# A minibinder against a nuclear transport factor 2 family protein

The target is a nuclear transport factor 2 family protein from Myxococcota: MTAKLPPLLADYFAATNAHDVAAMSAAFSEGATVHDEGRDHHGLTAIRTWMKETIEKYDYQVDPLESSRTGKKAVVLVSLRGTFPGSPITLQYAFTLEGQKISRLEIG

The starting binder has 84 residues: SEEKIKKLKEEVLKLVDEALKLAKEIAEITGGDPFMLMIIEKILNNIRFVRENDLSEEILKIQIKVLERNIEYLKRRLEELESQ

Modelled complex:
Amino acid sequence: MTAKLPPLLADYFAATNAHDVAAMSAAFSEGATVHDEGRDHHGLTAIRTWMKETIEKYDYQVDPLESSRTGKKAVVLVSLRGTFPGSPITLQYAFTLEGQKISRLEIG
Amino acid sequence: SEEKIKKLKEEVLKLVDEALKLAKEIAEITGGDPFMLMIIEKILNNIRFVRENDLSEEILKIQIKVLERNIEYLKRRLEELESQ
């Protein structure tokens, strides 16, 4: 079952599953931030590096199962499959959306 | 309502405590497996998330479902490790 998502986020998850870093990063604004694995990544250059490194490390696929939006925040329950033990694991993707772009993503 | 949100936040923190206990036990059994240490960090981020954001009841319910699935995953991992 796949969550109903606004086109921006649906495109982001599709690009993620294609491991298409250019398409993934197109969803983010120039000054966007990503928080993942205890680190903040500021700006598109750092975010693309994070994308490439995590894809190489885990070879992951994402399945957005549920979502809810309040104002600029969209929170998505994601099932993530990858090369880690006991895959899949459930993660929370918390997006802040501004001007038809992702301005912040926190993965937890 | 404000009371409903307070109760949901209390439930999040309760689930964080349960998830942390399981993740720490697995990390101890595995000698500090880097993936499990990363999971601990993600679970701890839930505490920051509920404190720093204006969250709706609907968003908190998703967070609770994520934590419940995390606990289920951690219980499975613990069972697998103990059966080896």

The site lies mostly on the target's strands, where nonpolar Val75, Leu77, Ile89 and Leu91 accompany acidic Asp36, Glu66 and Glu106. It extends to target loops at Glu37–Gly38 and Phe84–Pro88. The binder meets it with helices 2 and 3 and the loop between them.

All structures and binding effects here are computed, and none is measured. Each variant is built on and compared with the current lead, initially the starting binder.

## 1. Lys42→Tyr + Lys65→Ile

Predicted affinity is much lower with these swaps. On binder helix 2, Tyr42 replaces a salt bridge to target Asp36 with a hydrogen bond. On helix 3, Ile65 gives up a salt bridge to target Glu66 and leans on target Leu77. Lost charge pairing is a plausible cost, though either swap could dominate.

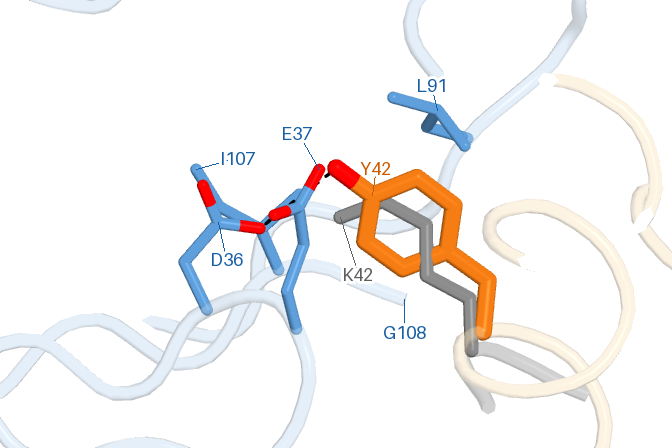
Lys42→Tyr beside target Asp36, Leu91 and Gly108, with the old side chain gray, the new one orange and the target's residues blue. Dashes in these pictures mark polar contacts in a single prediction; the text counts only contacts that most of the models share.

## 2. Glu41→Asp + Arg77→Leu

This pair is expected to enhance affinity, and the variant becomes the current lead. Binder Glu41 rests against target Gly38, whereas the shorter Asp hydrogen-bonds to its backbone. On helix 3, binder Leu77 only grazes target Gly86, losing arginine's contact with target Pro85, which binder Phe35 now touches. The new hydrogen bond may explain the gain, but neither swap is tested alone.

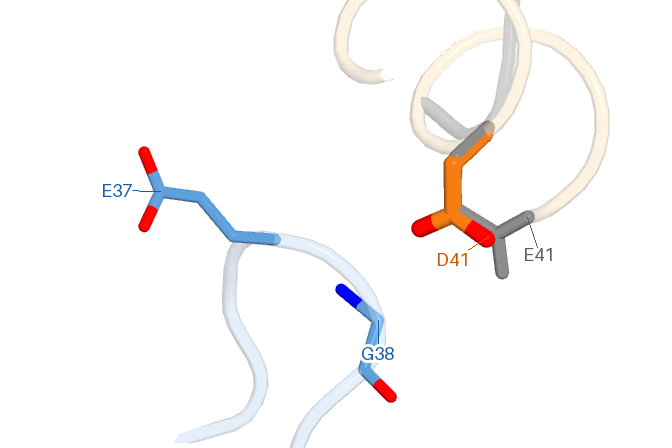
Glu41→Asp with target Glu37 and Gly38.

## 3. Lys42→Asn + Tyr73→Phe

The swaps are predicted to destabilize the complex. Binder Asn42, short and neutral, loses both the salt bridge to target Asp36 and the contact with target Leu91. Binder Phe73 still lies against target Gly86 and Ile89, but lacks the hydroxyl that bonded to the target's Pro85 backbone. Either polar loss could matter.

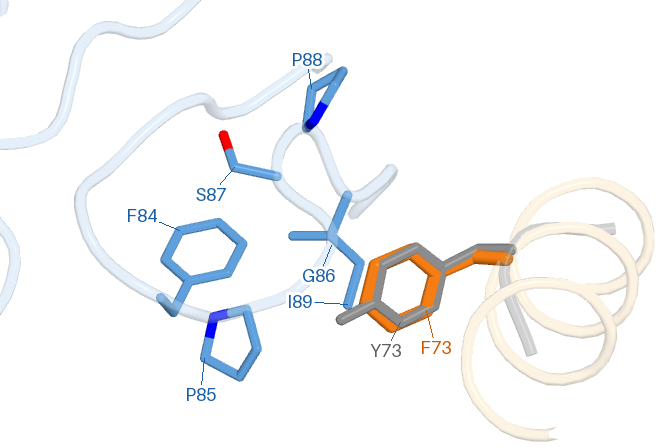
Tyr73→Phe beside target residues Phe84 through Ile89.

## 4. Asp41→Ser + Val66→Leu

By the model, this variant is less likely to bind. Binder Ser41 loses the hydrogen bond to target Gly38 and finds no lasting partner. On helix 3, Leu66 meets the same target residues as valine: Leu77, Thr90, Leu91 and Gln92. Binder Phe35, Ile59 and Arg69 lose contacts, perhaps because the added bulk disturbs the fit.

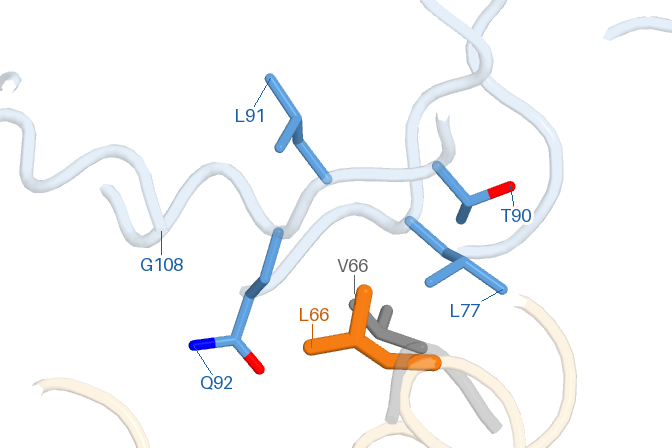
Val66→Leu among target Leu77, Thr90, Leu91 and Gln92.

## 5. Lys65→Asn + Arg69→Leu

These helix 3 swaps are expected to reduce affinity. Binder Asn65 holds target Glu66 by a hydrogen bond in place of a salt bridge. Binder Leu69 still touches target Thr90 but no longer reaches target Leu77. The shorter side chains may cover the strands less well, although their effects cannot be separated.

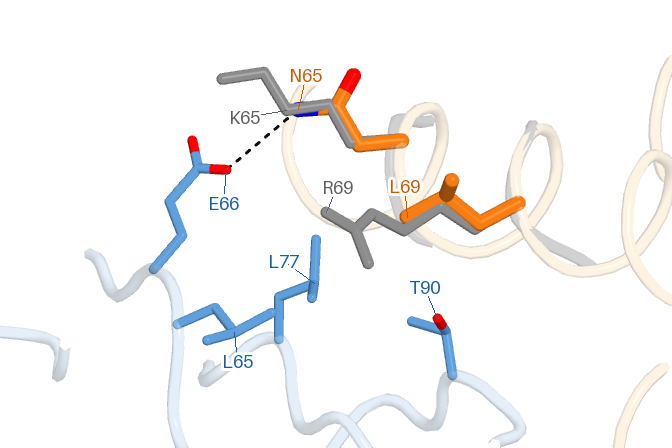
Lys65→Asn + Arg69→Leu with target Glu66, Leu77 and Thr90.

## 6. Arg48→Leu + Phe49→Asp

Here predicted affinity is far lower. On binder helix 2, the Phe49 ring lies against target Lys73 and Ala94; aspartate abandons those contacts and brings a negative charge near target Glu106. Binder Leu48 removes a positive charge near target Arg104 but makes no persistent contact. Lost packing and new repulsion probably outweigh any such relief.

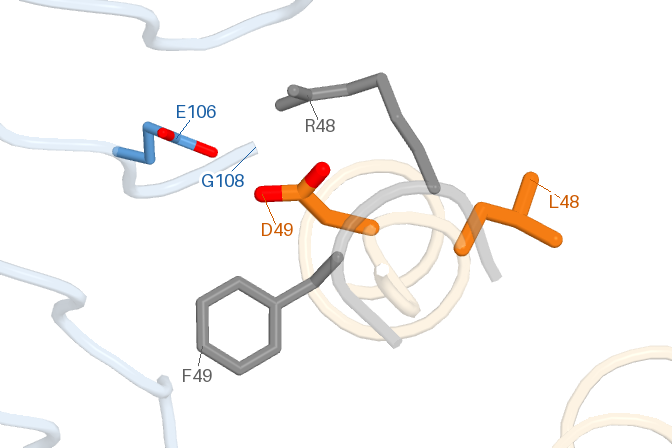
Arg48→Leu + Phe49→Asp near target Glu106 and Gly108, with the old binder laid onto the new pose.

## 7. Lys42→Glu + Val66→Asn

This combination is predicted to destabilize the complex severely. Binder Glu42 faces target Asp36 with a like charge where there was a salt bridge. Binder Asn66 keeps valine's neighbors and adds hydrogen bonds to the target backbone at Leu91 and Gly108. These apparently cannot repay the charge reversal, the cost of stripping water from an amide, or both.

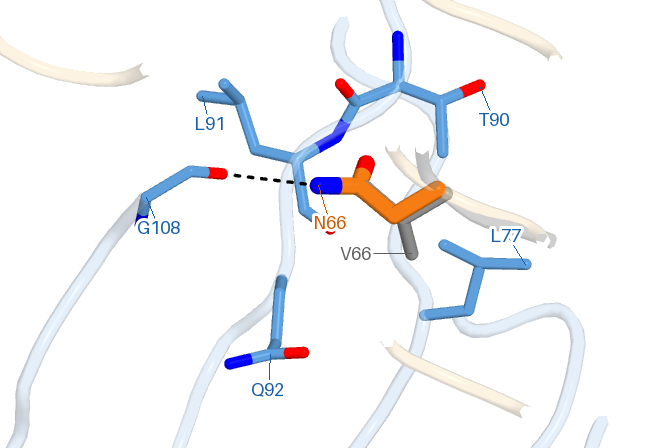
Val66→Asn among target Leu77, Thr90, Leu91, Gln92 and Gly108.

## 8. Met38→Ile + Asn70→Lys

Predicted affinity is higher, and both swaps pass into the current lead. Binder Ile38 touches target Glu37, as methionine does. On helix 3, Asn70 only brushes target Thr90, while the longer lysine lies along target Thr90 and Leu91 and hydrogen-bonds to the Gly108 backbone. Binder Gln63 also gains a hydrogen bond to target Gln92. Lysine's reach is a likely contributor, though it is not isolated.

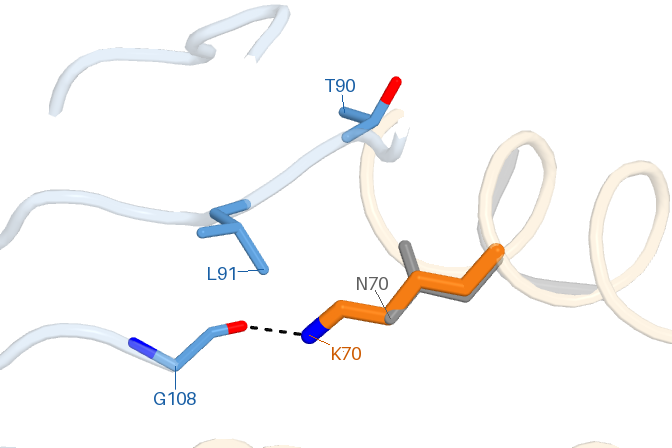
Asn70→Lys with target Thr90, Leu91 and Gly108.

## 9. Glu58→Asn + Lys65→Phe

The model makes this variant much less likely to bind. Binder position 58 hardly meets target Ser68 in either form. Binder Phe65 trades the salt bridge with target Glu66 for contact with target Leu77, while binder Arg69 and Lys70 lose packing. As in variant 1, a nonpolar residue at 65 may intrude on its neighbors.

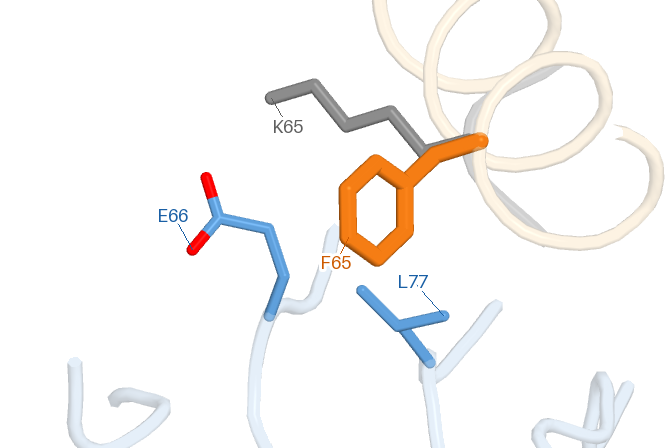
Lys65→Phe with target Glu66 and Leu77.

## 10. Ile62→Val + Arg76→Lys

Predicted affinity is essentially unchanged, so the current lead stays. On helix 3, the smaller Val62 keeps target Leu77 and exchanges target Ser67 and Ser68 for Val75. Binder Lys76 loses arginine's hydrogen bond to the target's Gly86 backbone. Both conservative swaps seem tolerated, unless their effects cancel.

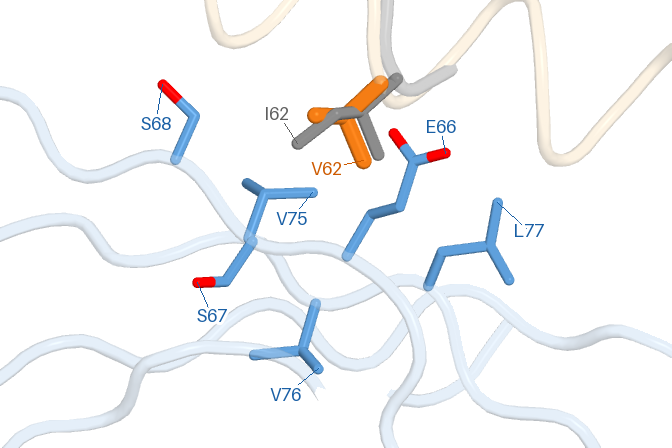
Ile62→Val near target Ser67, Ser68, Val75 and Leu77.

## 11. Lys42→Leu + Lys70→Tyr

Replacing these lysines is expected to reduce affinity sharply. Binder Leu42 touches target Ile107 and Gly108 but cannot pair with Asp36. Binder Tyr70 preserves the hydrogen bond to target Gly108, although contacts fall away elsewhere. The missing salt bridge is a recurring suspect, and tyrosine's bulk may add to the cost.

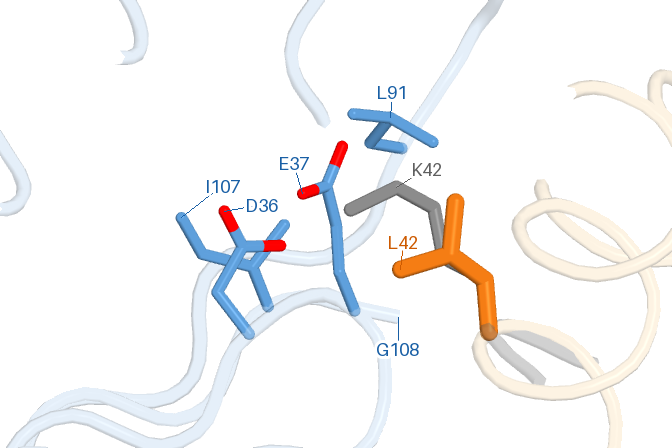
Lys42→Leu beside target Asp36, Leu91, Ile107 and Gly108.

## 12. Ile59→Met + Arg69→Lys

The complex is predicted to be about as stable as before, and the swaps are not kept. On helix 3, Met59 spreads beyond target Val75 to target Ser68, Arg69, Thr70 and Lys73. However, binder Lys69 loses target Leu77, binder Ser56 loses its hydrogen bond to target Thr70, and binder Lys70 loses packing. Gains and losses appear to balance.

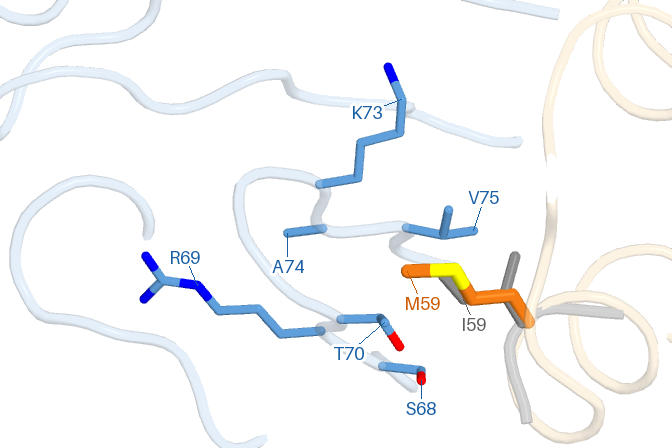
Ile59→Met with target Ser68, Arg69, Thr70, Lys73 and Val75.

## 13. Ile62→Val + Lys65→Ser

By the model, this variant is about as likely to bind as the current lead, which stays. Binder Val62 again meets target Val75 and Leu77, and binder Ser65 hydrogen-bonds to target Glu66. The salt bridge at 65 thus seems dispensable, suggesting that its loss alone does not explain variants 1, 5 and 9.

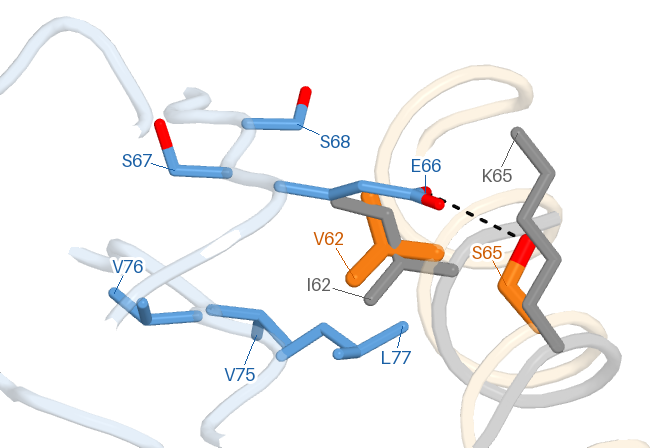
Ile62→Val + Lys65→Ser near target Glu66, Ser67, Val75 and Leu77.

## 14. Asn45→Val + Asn46→Ile

Together these swaps are predicted to stabilize the complex, giving a new current lead. Both asparagines on binder helix 2 merely skim the target. Val45 now sits against target Glu106, Ile107 and Gly108, and Ile46 against target Gln92 and Gly108. Binder Asp41 adds a hydrogen bond to target His35. Closer packing plausibly outweighs some lost contacts elsewhere and the approach of binder Glu52 to target Glu106.

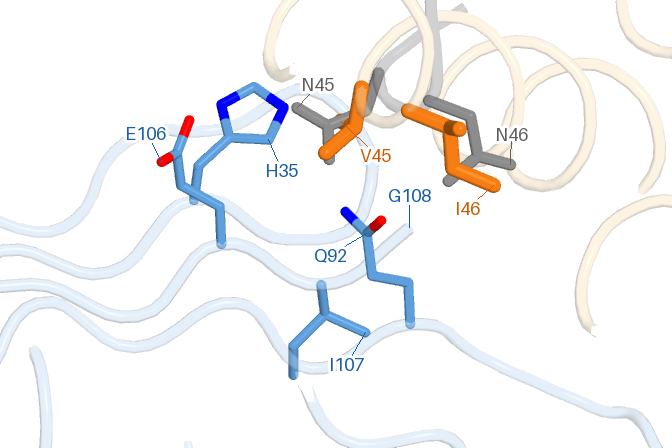
Asn45→Val + Asn46→Ile with target His35, Gln92, Glu106, Ile107 and Gly108.

## 15. Ile59→Val + Arg69→Lys

Little change in affinity is expected, and the current lead stands. Binder Val59 retains target Ser68 and Val75 and adds target Thr70, whose hydrogen bond with binder Ser56 disappears. Binder Lys69 touches target Thr90 just as arginine does. Similar chemistry seems to preserve a similar fit.

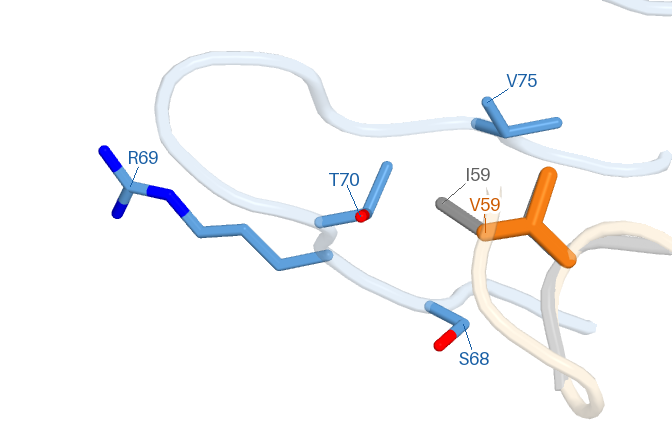
Ile59→Val beside target Ser68, Thr70 and Val75.

## 16. Phe49→Ile + Val66→Leu

With this pair, predicted affinity is far lower. The binder shifts on the target: its Ile49 exchanges target Lys73 for Gln92, and its Leu66 keeps target Thr90 but loses target Leu77 and Leu91. Binder Phe35 also leaves target Phe84. Both swaps are nonpolar, so shape probably matters at one or both positions.

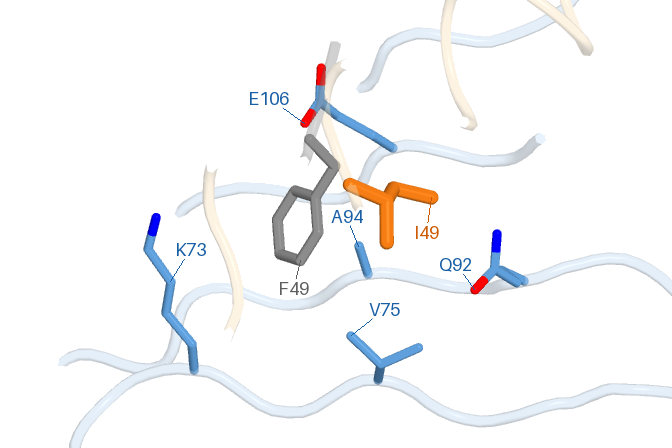
Phe49→Ile among target Lys73, Val75, Gln92 and Ala94.

## The final design and what the target wants

The best design overall is variant 14, whose predicted affinity is much higher than the starting binder's. It carries Met38→Ile + Glu41→Asp + Asn45→Val + Asn46→Ile + Asn70→Lys + Arg77→Leu.

Its sequence is: SEEKIKKLKEEVLKLVDEALKLAKEIAEITGGDPFMLIIIDKILVIIRFVRENDLSEEILKIQIKVLERKIEYLKRLLEELESQ

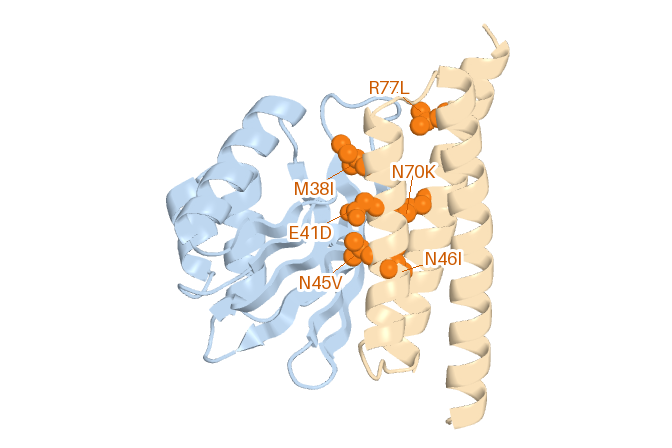
The final complex, with the target pale blue, the binder pale orange and side chains that differ from the start as orange spheres.

Because swaps come in pairs, preferences at single positions are inferences. On binder helix 2, the predictions favor Lys42 paired with target Asp36, Asp41 bonded to target His35 and Gly38, branched nonpolar residues at 45 and 46, and an aromatic Phe49 over target Val75 and Ala94. On helix 3, they favor a compact Val66, a long Lys70 reaching the target's Gly108 backbone, and Tyr73 bonded to the target's Pro85 backbone.

Binder positions 59, 62, 69 and 76 accept conservative swaps, and 65 accepts serine. The predictions disfavor removing binder Lys42, placing acids near target Asp36 or Glu106, putting bulky nonpolar residues at binder position 65, and making position 66 larger or polar.